# Side-chain swaps in a minibinder against a Cellulophaga response regulator receiver

The binder covered a mostly helical surface on its target, a response regulator receiver from Cellulophaga. Nonpolar side chains and a glycine formed the middle of this patch, with a lysine toward one end and loops bearing aspartate, serine, lysine and proline along its edge.

Target sequence: MIEYVEKACVIDDDPISVFGLKKVLRKTNLCKDIIVYQNGFEAITSLKELLEIKKNLPPIIFLDLNMPIMDGWDFLEDFIKIPETDRENVKIYIISSSVDPRDLLKAKSYSEVNNFFVKPITTTDIQKVIDEISQ

Starting binder, 75 residues: SDTLRALVDEYAGYIAAFLFNDDDDDDREEAYELLAKVLGIDVNKMRSFSPSNFTPDELSDPDAFSDALIKLIEQ

The predicted pose of the binder on its target:
Amino acid sequence: MIEYVEKACVIDDDPISVFGLKKVLRKTNLCKDIIVYQNGFEAITSLKELLEIKKNLPPIIFLDLNMPIMDGWDFLEDFIKIPETDRENVKIYIISSSVDPRDLLKAKSYSEVNNFFVKPITTTDIQKVIDEISQ
Amino acid sequence: SDTLRALVDEYAGYIAAFLFNDDDDDDREEAYELLAKVLGIDVNKMRSFSPSNFTPDELSDPDAFSDALIKLIEQ
């Protein structure tokens, strides 16, 4: 059993998108476990609870931009308020249904965001993630 | 029809990826059920789709694939 990380977090409300990403994550053996949140509020609340009980955050987060209640940008704004020492080992990958230049430019403004991928996510996309974490 | 077009445009890439590009996918039945639900079609109709319903040009061109898929759904 060879997985590159213990856990990946998927923040996405679209069941088809989540199904497709899980399928690729399993095929590539990126992670041992997958945890899913359906919006930014559920996600940030749960991550803060992990920190309150002195547990590590998931090392990889796949973040959709368009979600109800609290979108991906709202999640990012709250995530960067977490002290850097608590989140420094977390890599965030934005996933989006479109290649809007404004979203790409905005994503680059966050040093916490490692890459931006267009749905459906492929094994080639996840191989780029694997290459980045294996450096 | 406008709604179907929007859904097909959004999910055509997933249809190709889940149903046609992975011969040994244990998750195929779950994919049928999810896609049928989202597209608003009978799951048995979803199961009937195969690469043989499409020309090679249709399989390789996203817009042509979406057009062909809509025709197939509306039959």

In the starting model, Tyr11, Tyr14 and Phe18 of the binder's first helix lay along the target from Asp14 to Gly20, while its second helix met target Ile16, Phe19 and Lys23. Each variant was made from the best design so far, called the parent. However reasonable they seem, all structures and binding effects here were computed rather than measured.

## Y11K, Y14W and F18E

Predicted affinity fell sharply when Y11K, Y14W and F18E were made together. In the parent, binder Tyr11 hydrogen-bonded to target Asp14, binder Tyr14 lay against target Ile16, Ser17, Lys119 and Pro120, and binder Phe18 covered target Ile16, Phe19 and Gly20. The variant could not be placed reliably on the target, and no single swap could be blamed.

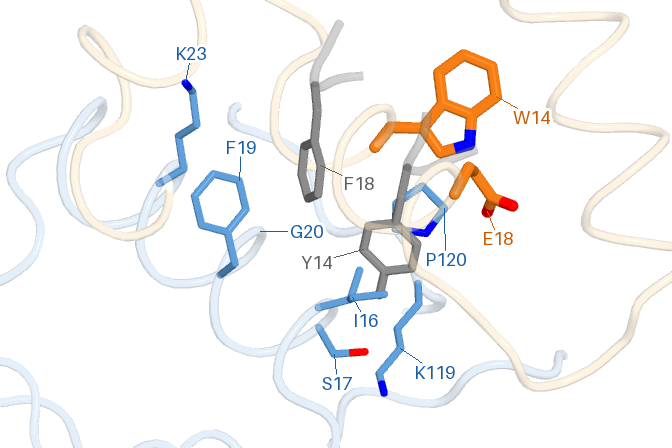
Y14W and F18E are shown with old side chains in gray, new ones in orange, and target residues, including Ile16, Phe19 and Pro120, in blue. Each close-up shows one of several predicted models, with close polar atoms joined by dashes; the text follows the consensus of the predictions, so the two can differ.

## V38A

V38A, in the second helix, was expected to help binding. Binder Val38 had rested against target Ile16, which the smaller alanine only grazed. The contacts did not explain the gain. This variant became the parent.

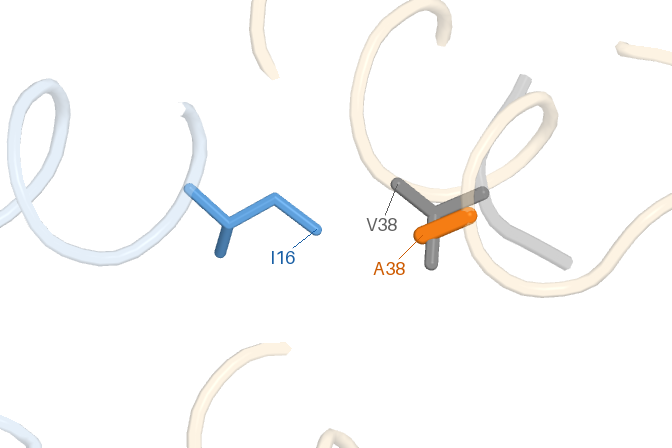
V38A is shown beside target Ile16.

## Y11F

Y11F was computed to be strongly unfavorable. Phenylalanine kept the contact with target Ile16 but, lacking the tyrosine hydroxyl, lost the hydrogen bond to target Asp14, along with the packing there. Since the side chains differ only by that hydroxyl, the hydrogen bond probably mattered a great deal.

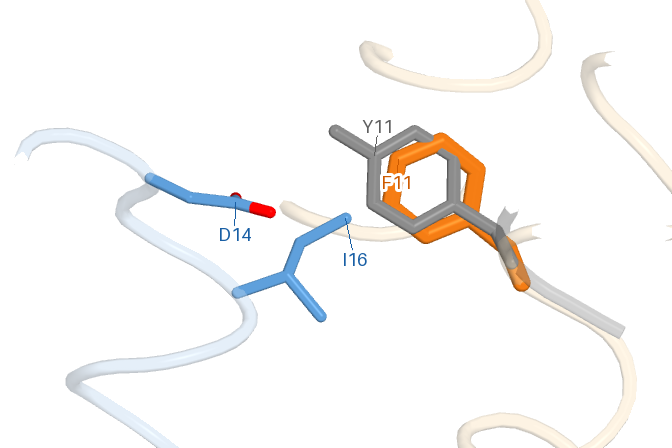
Y11F is shown with target Asp14 and Ile16.

## Y11D

With Y11D, computed binding went down steeply. The aspartate still touched target Ile16, but it put a negative charge beside target Asp14 in place of a hydrogen-bond donor. New contacts elsewhere, from binder Tyr14 to target Gly20 and the Ile121 backbone and from binder Leu34 to target Pro15, apparently could not offset the lost bond and likely repulsion.

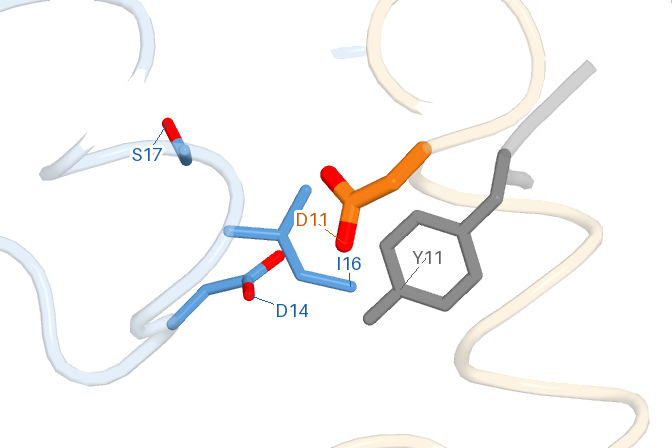
Y11D appears with target Asp14, Ile16 and Ser17.

## Y14L

Y14L was expected to hurt binding badly. The ring of binder Tyr14 had spanned target Ile16, Ser17 and Pro120, and with leucine no dependable arrangement of the complex emerged. A shorter, branched side chain may have been unable to bridge the target's helix and neighboring loop.

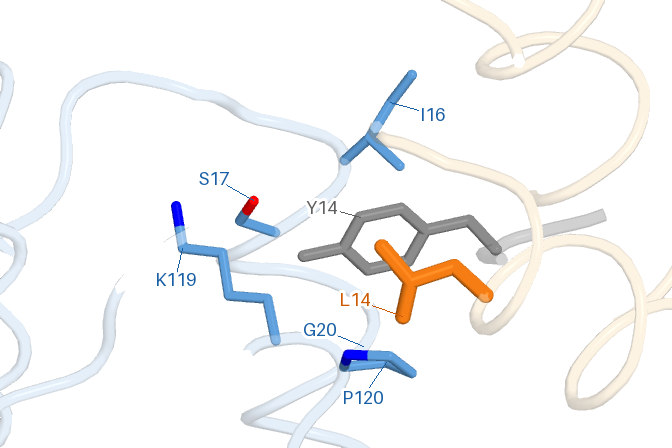
Y14L is shown among target Ile16, Ser17, Gly20, Lys119 and Pro120.

## A31L

Predicted affinity rose with A31L, in the second helix. Both alanine and leucine contacted target Phe19, but leucine presumably offered the ring more nonpolar surface. Nearby contacts also shifted and may have contributed: binder Leu34 gained target Pro15 and Ile16, and binder Phe18 exchanged target Phe19 for Val24. The swap was carried forward alongside V38A.

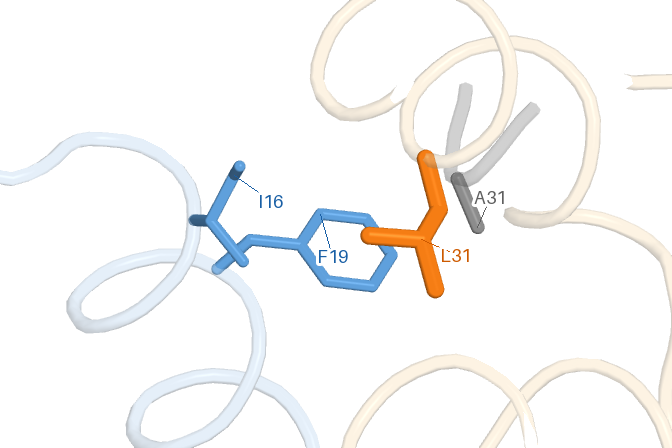
A31L is shown with target Ile16 and Phe19.

## L31F

Enlarging the same position further, with L31F, was computed to be unfavorable. Phenylalanine kept the leucine's contact with target Phe19 and also reached target Gly20, so touching more of the target was not enough. The space may have suited a medium-sized side chain better than either alanine or a rigid ring. Binder Leu31 stayed.

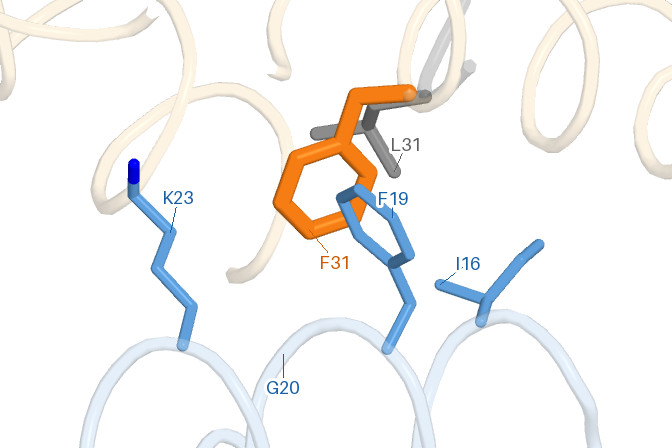
L31F appears near target Ile16, Phe19, Gly20 and Lys23.

## Y11M

Y11M brought a large fall in predicted affinity. Methionine preserved the nonpolar contact with target Ile16 but could not replace the hydrogen bond to target Asp14. The parent's hydrogen bond from binder Glu10 to target Ser97 also disappeared. As with phenylalanine, hydrophobic bulk alone seemed insufficient here.

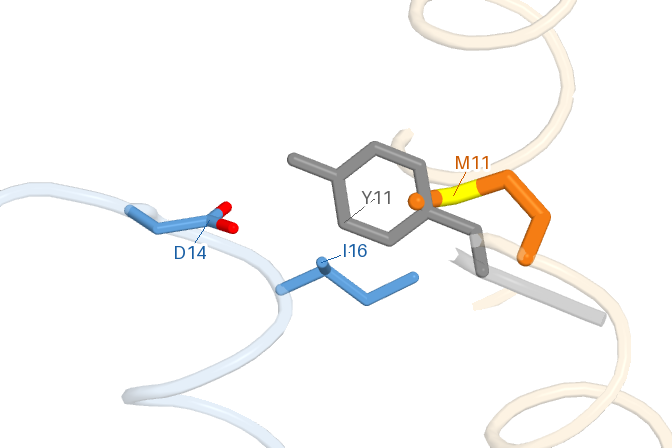
Y11M is shown beside target Asp14 and Ile16.

## Y14L

Repeated in the parent carrying Leu31, Y14L was computed to be highly unfavorable. This time the complex could be modelled, and leucine held target Ile16 while losing Ser17 and Pro120. The bond between binder Glu10 and target Ser97 was lost too. The shrunken footprint supported the inference that leucine lacked the tyrosine's reach.

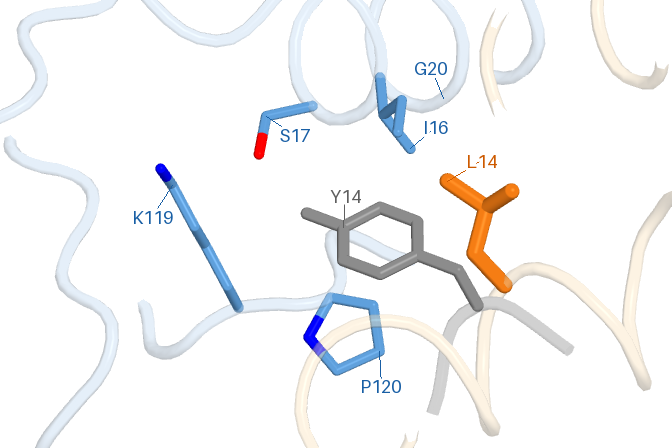
Y14L is drawn with target residues including Ile16, Ser17 and Pro120.

## D27M

Computed binding went down with D27M, in the second helix. Binder Asp27 had leaned on target Phe19 and formed salt bridges with target Lys23 and Arg26. Methionine touched target Phe19 and Lys23 but had no charge to pair with this basic edge of the site, which probably accounted for the decline.

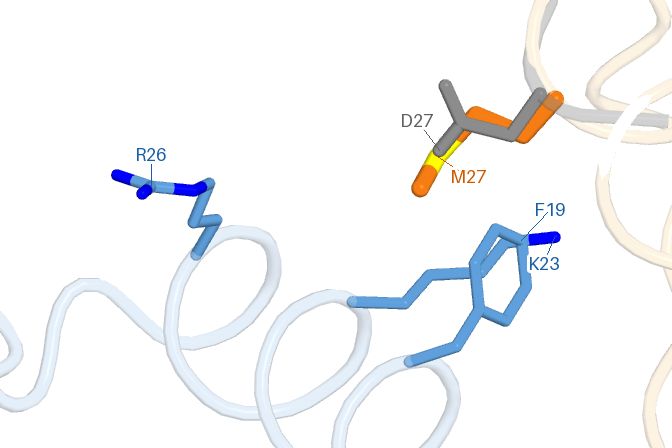
D27M is shown with target Phe19, Lys23 and Arg26.

## Y11K, R28K and L31M

Together, Y11K, R28K and L31M were expected to hurt binding severely. Binder Lys11 formed a salt bridge with target Asp14 and still touched Ile16, while binder Met31 contacted target Ile16 as well as Phe19. Binder position 28 had no lasting target contact before or after, and binder Glu10 lost its bond to target Ser97. The swaps were not separated, but in this combination a salt bridge did not make up for what was removed.

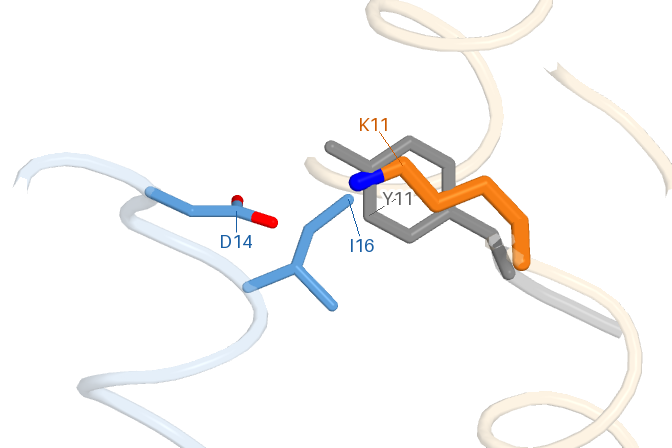
Y11K appears beside target Asp14 and Ile16.

## L4I

L4I left predicted affinity essentially unchanged. Neither side chain at this first-helix position engaged the target steadily. A salt bridge appeared between binder Asp22 and target Lys27 without evident benefit, and the parent was retained.

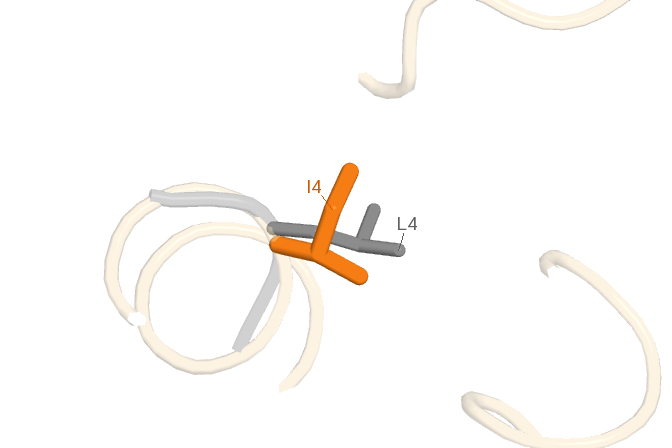
L4I is shown with no target residue near enough to be drawn.

## F18Q

Predicted affinity fell steeply with F18Q. Binder Phe18 had lain over target Gly20, Lys23 and Val24, whereas glutamine made no persistent contact. Glycine leaves an opening on a helix surface, which a flat nonpolar ring plausibly filled better than a polar amide. Elsewhere, binder Asp27 traded its salt bridge with target Lys23 for simple packing, binder Leu34 lost target Pro15, and binder Tyr14 gained target Lys119.

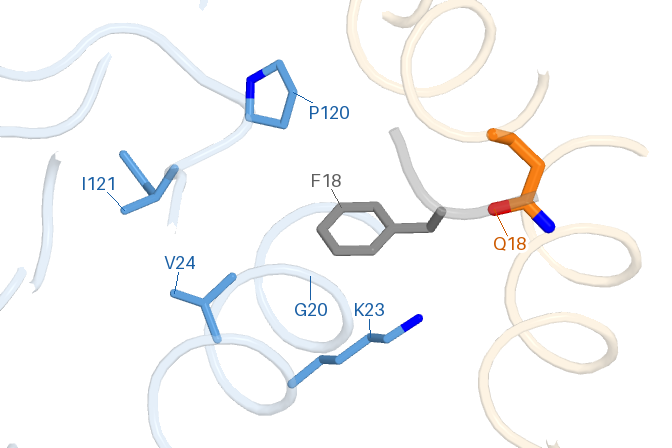
F18Q is shown with target Gly20, Lys23, Val24, Pro120 and Ile121.

## Y14K

Y14K sent computed binding far down. The tyrosine's contacts with target Ile16, Ser17 and Pro120 gave way to a complex too uncertain to interpret. Lysine has length, but its flexible, charged chain was probably a poor substitute for a broad ring.

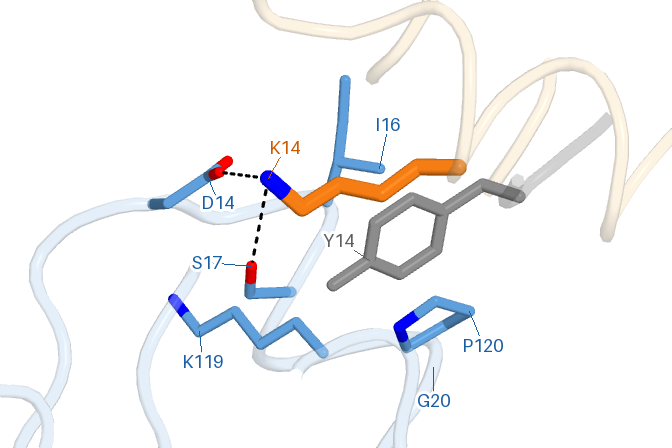
Y14K appears among target residues including Asp14, Ile16, Ser17 and Pro120.

## Y11V, A17V and F18Q

The combination of Y11V, A17V and F18Q was computed to be very unfavorable. It removed the hydrogen bond to target Asp14 and the ring over target Gly20, and it enlarged binder Ala17, which had only brushed target Pro120. No trustworthy binding geometry resulted. F18Q alone had already caused a large predicted loss, so the shares of the two valines remained unknown.

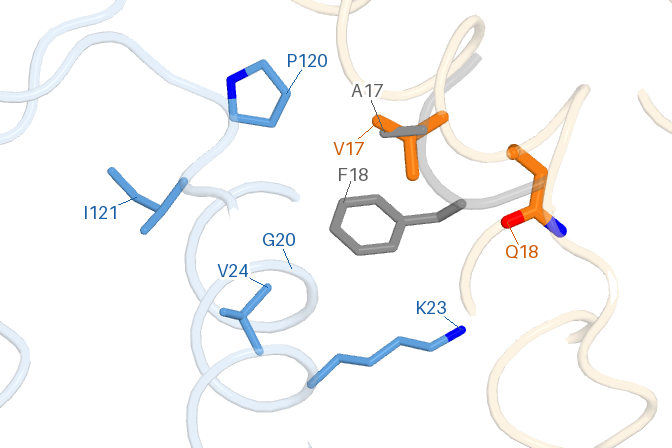
F18Q and A17V are shown near target Gly20, Lys23, Val24, Pro120 and Ile121.

## E10R, G13P and N53Q

Computed binding went up with E10R, G13P and N53Q. Binder Glu10 had hydrogen-bonded to target Ser97 but sat close to the like charge of target Asp14, whereas arginine made only glancing contact with either. Binder Pro13 settled against target Pro120, which glycine had scarcely reached. Binder position 53, in a loop, made no steady target contact in either form.

Relief of charge repulsion and added nonpolar packing were both plausible causes, but no variant isolated them. All three swaps passed into the new parent.

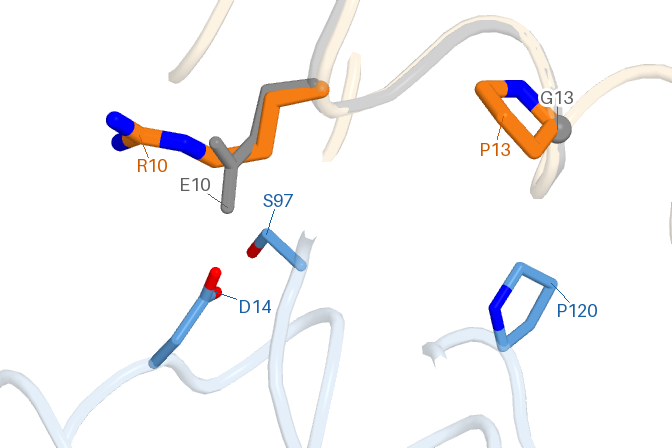
E10R and G13P are shown with target Asp14, Ser97 and Pro120.

## D57E

D57E was computed to be roughly neutral. The swap kept a negative charge in the binder's fourth helix, where neither residue had a stable contact with the target. It was not adopted.

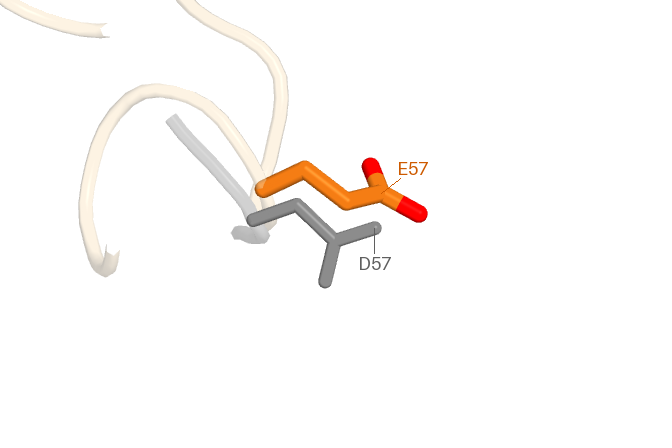
D57E is shown without target residues, none being close enough to draw.

## I15V, L19I and E30K

Predicted affinity held about level with I15V, L19I and E30K. Binder positions 15 and 19 had no sustained target contact, and binder Lys30 lay against target Phe19 as glutamate had, suggesting that this contact depended little on charge. Binder Asp24 gained a contact with target Lys23, while binder Asp27 lost its salt bridge to that residue. The parent was kept.

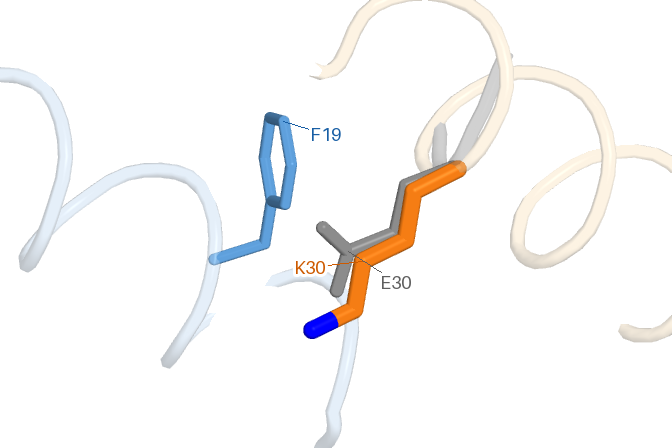
E30K appears beside target Phe19.

## Y14L

In the parent containing Arg10 and Pro13, Y14L was expected to hurt binding greatly. Leucine now retained target Pro120 but lost Ile16 and Ser17. Having held only the helix side in an earlier variant and only the loop side here, it appeared unable to span both as tyrosine did.

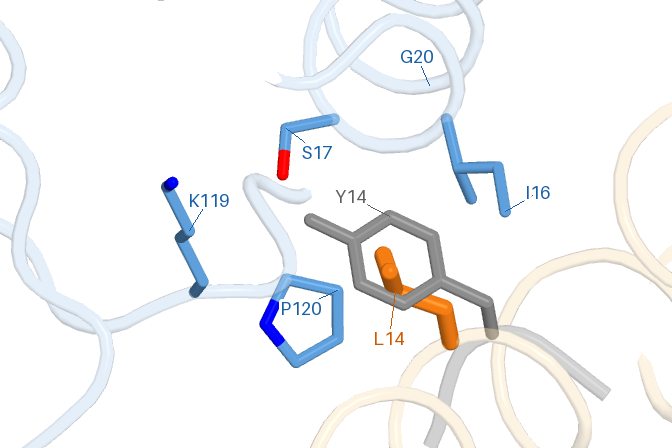
Y14L is shown against target Ile16, Ser17, Gly20, Lys119 and Pro120.

## The final design

The best design carried E10R, G13P, A31L, V38A and N53Q. Its predicted binding was far better than that of the starting design, and its interface was modelled with confidence.

Final sequence: SDTLRALVDRYAPYIAAFLFNDDDDDDREELYELLAKALGIDVNKMRSFSPSQFTPDELSDPDAFSDALIKLIEQ

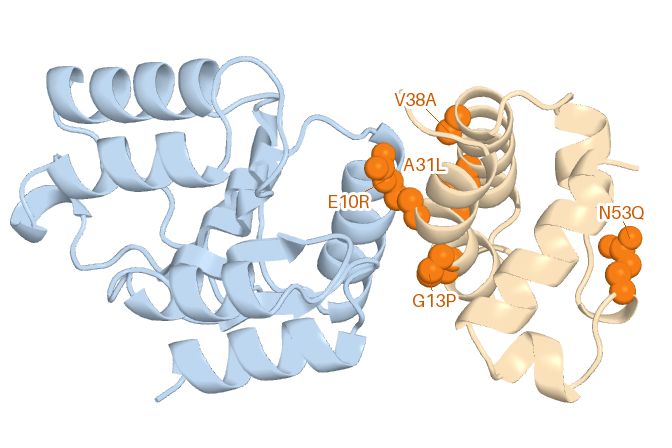
The whole final complex is shown with the target in pale blue, the binder in pale orange, and side chains that differ from the start as orange spheres.

## What the target wants from a binder

The predictions favored an interface carried by three aromatic residues on the binder's first helix. Position 11 called for tyrosine, with its ring against target Ile16 and its hydroxyl bonded to target Asp14. Position 14 also favored tyrosine, apparently for its reach from target Ile16 and Ser17 to Pro120. Position 18 favored phenylalanine lying over target Gly20, Lys23 and Val24.

On the binder's second helix, the predictions preferred side chains matched in size and charge to their surroundings: leucine at 31 against target Phe19, alanine over valine at 38, and aspartate at 27 near target Lys23. Binder Leu34 and Leu35 added nonpolar cover around target Ile16 but were never varied. Arginine at binder position 10 and proline at 13 were favored only as part of a set with glutamine at 53.

The predictions argued against removing the hydroxyl or adding a negative charge at binder position 11, putting leucine or lysine at 14, making 18 polar, replacing the acid at 27 with methionine, or enlarging 31 to phenylalanine. Conservative swaps away from the interface, when made alone, had little computed effect.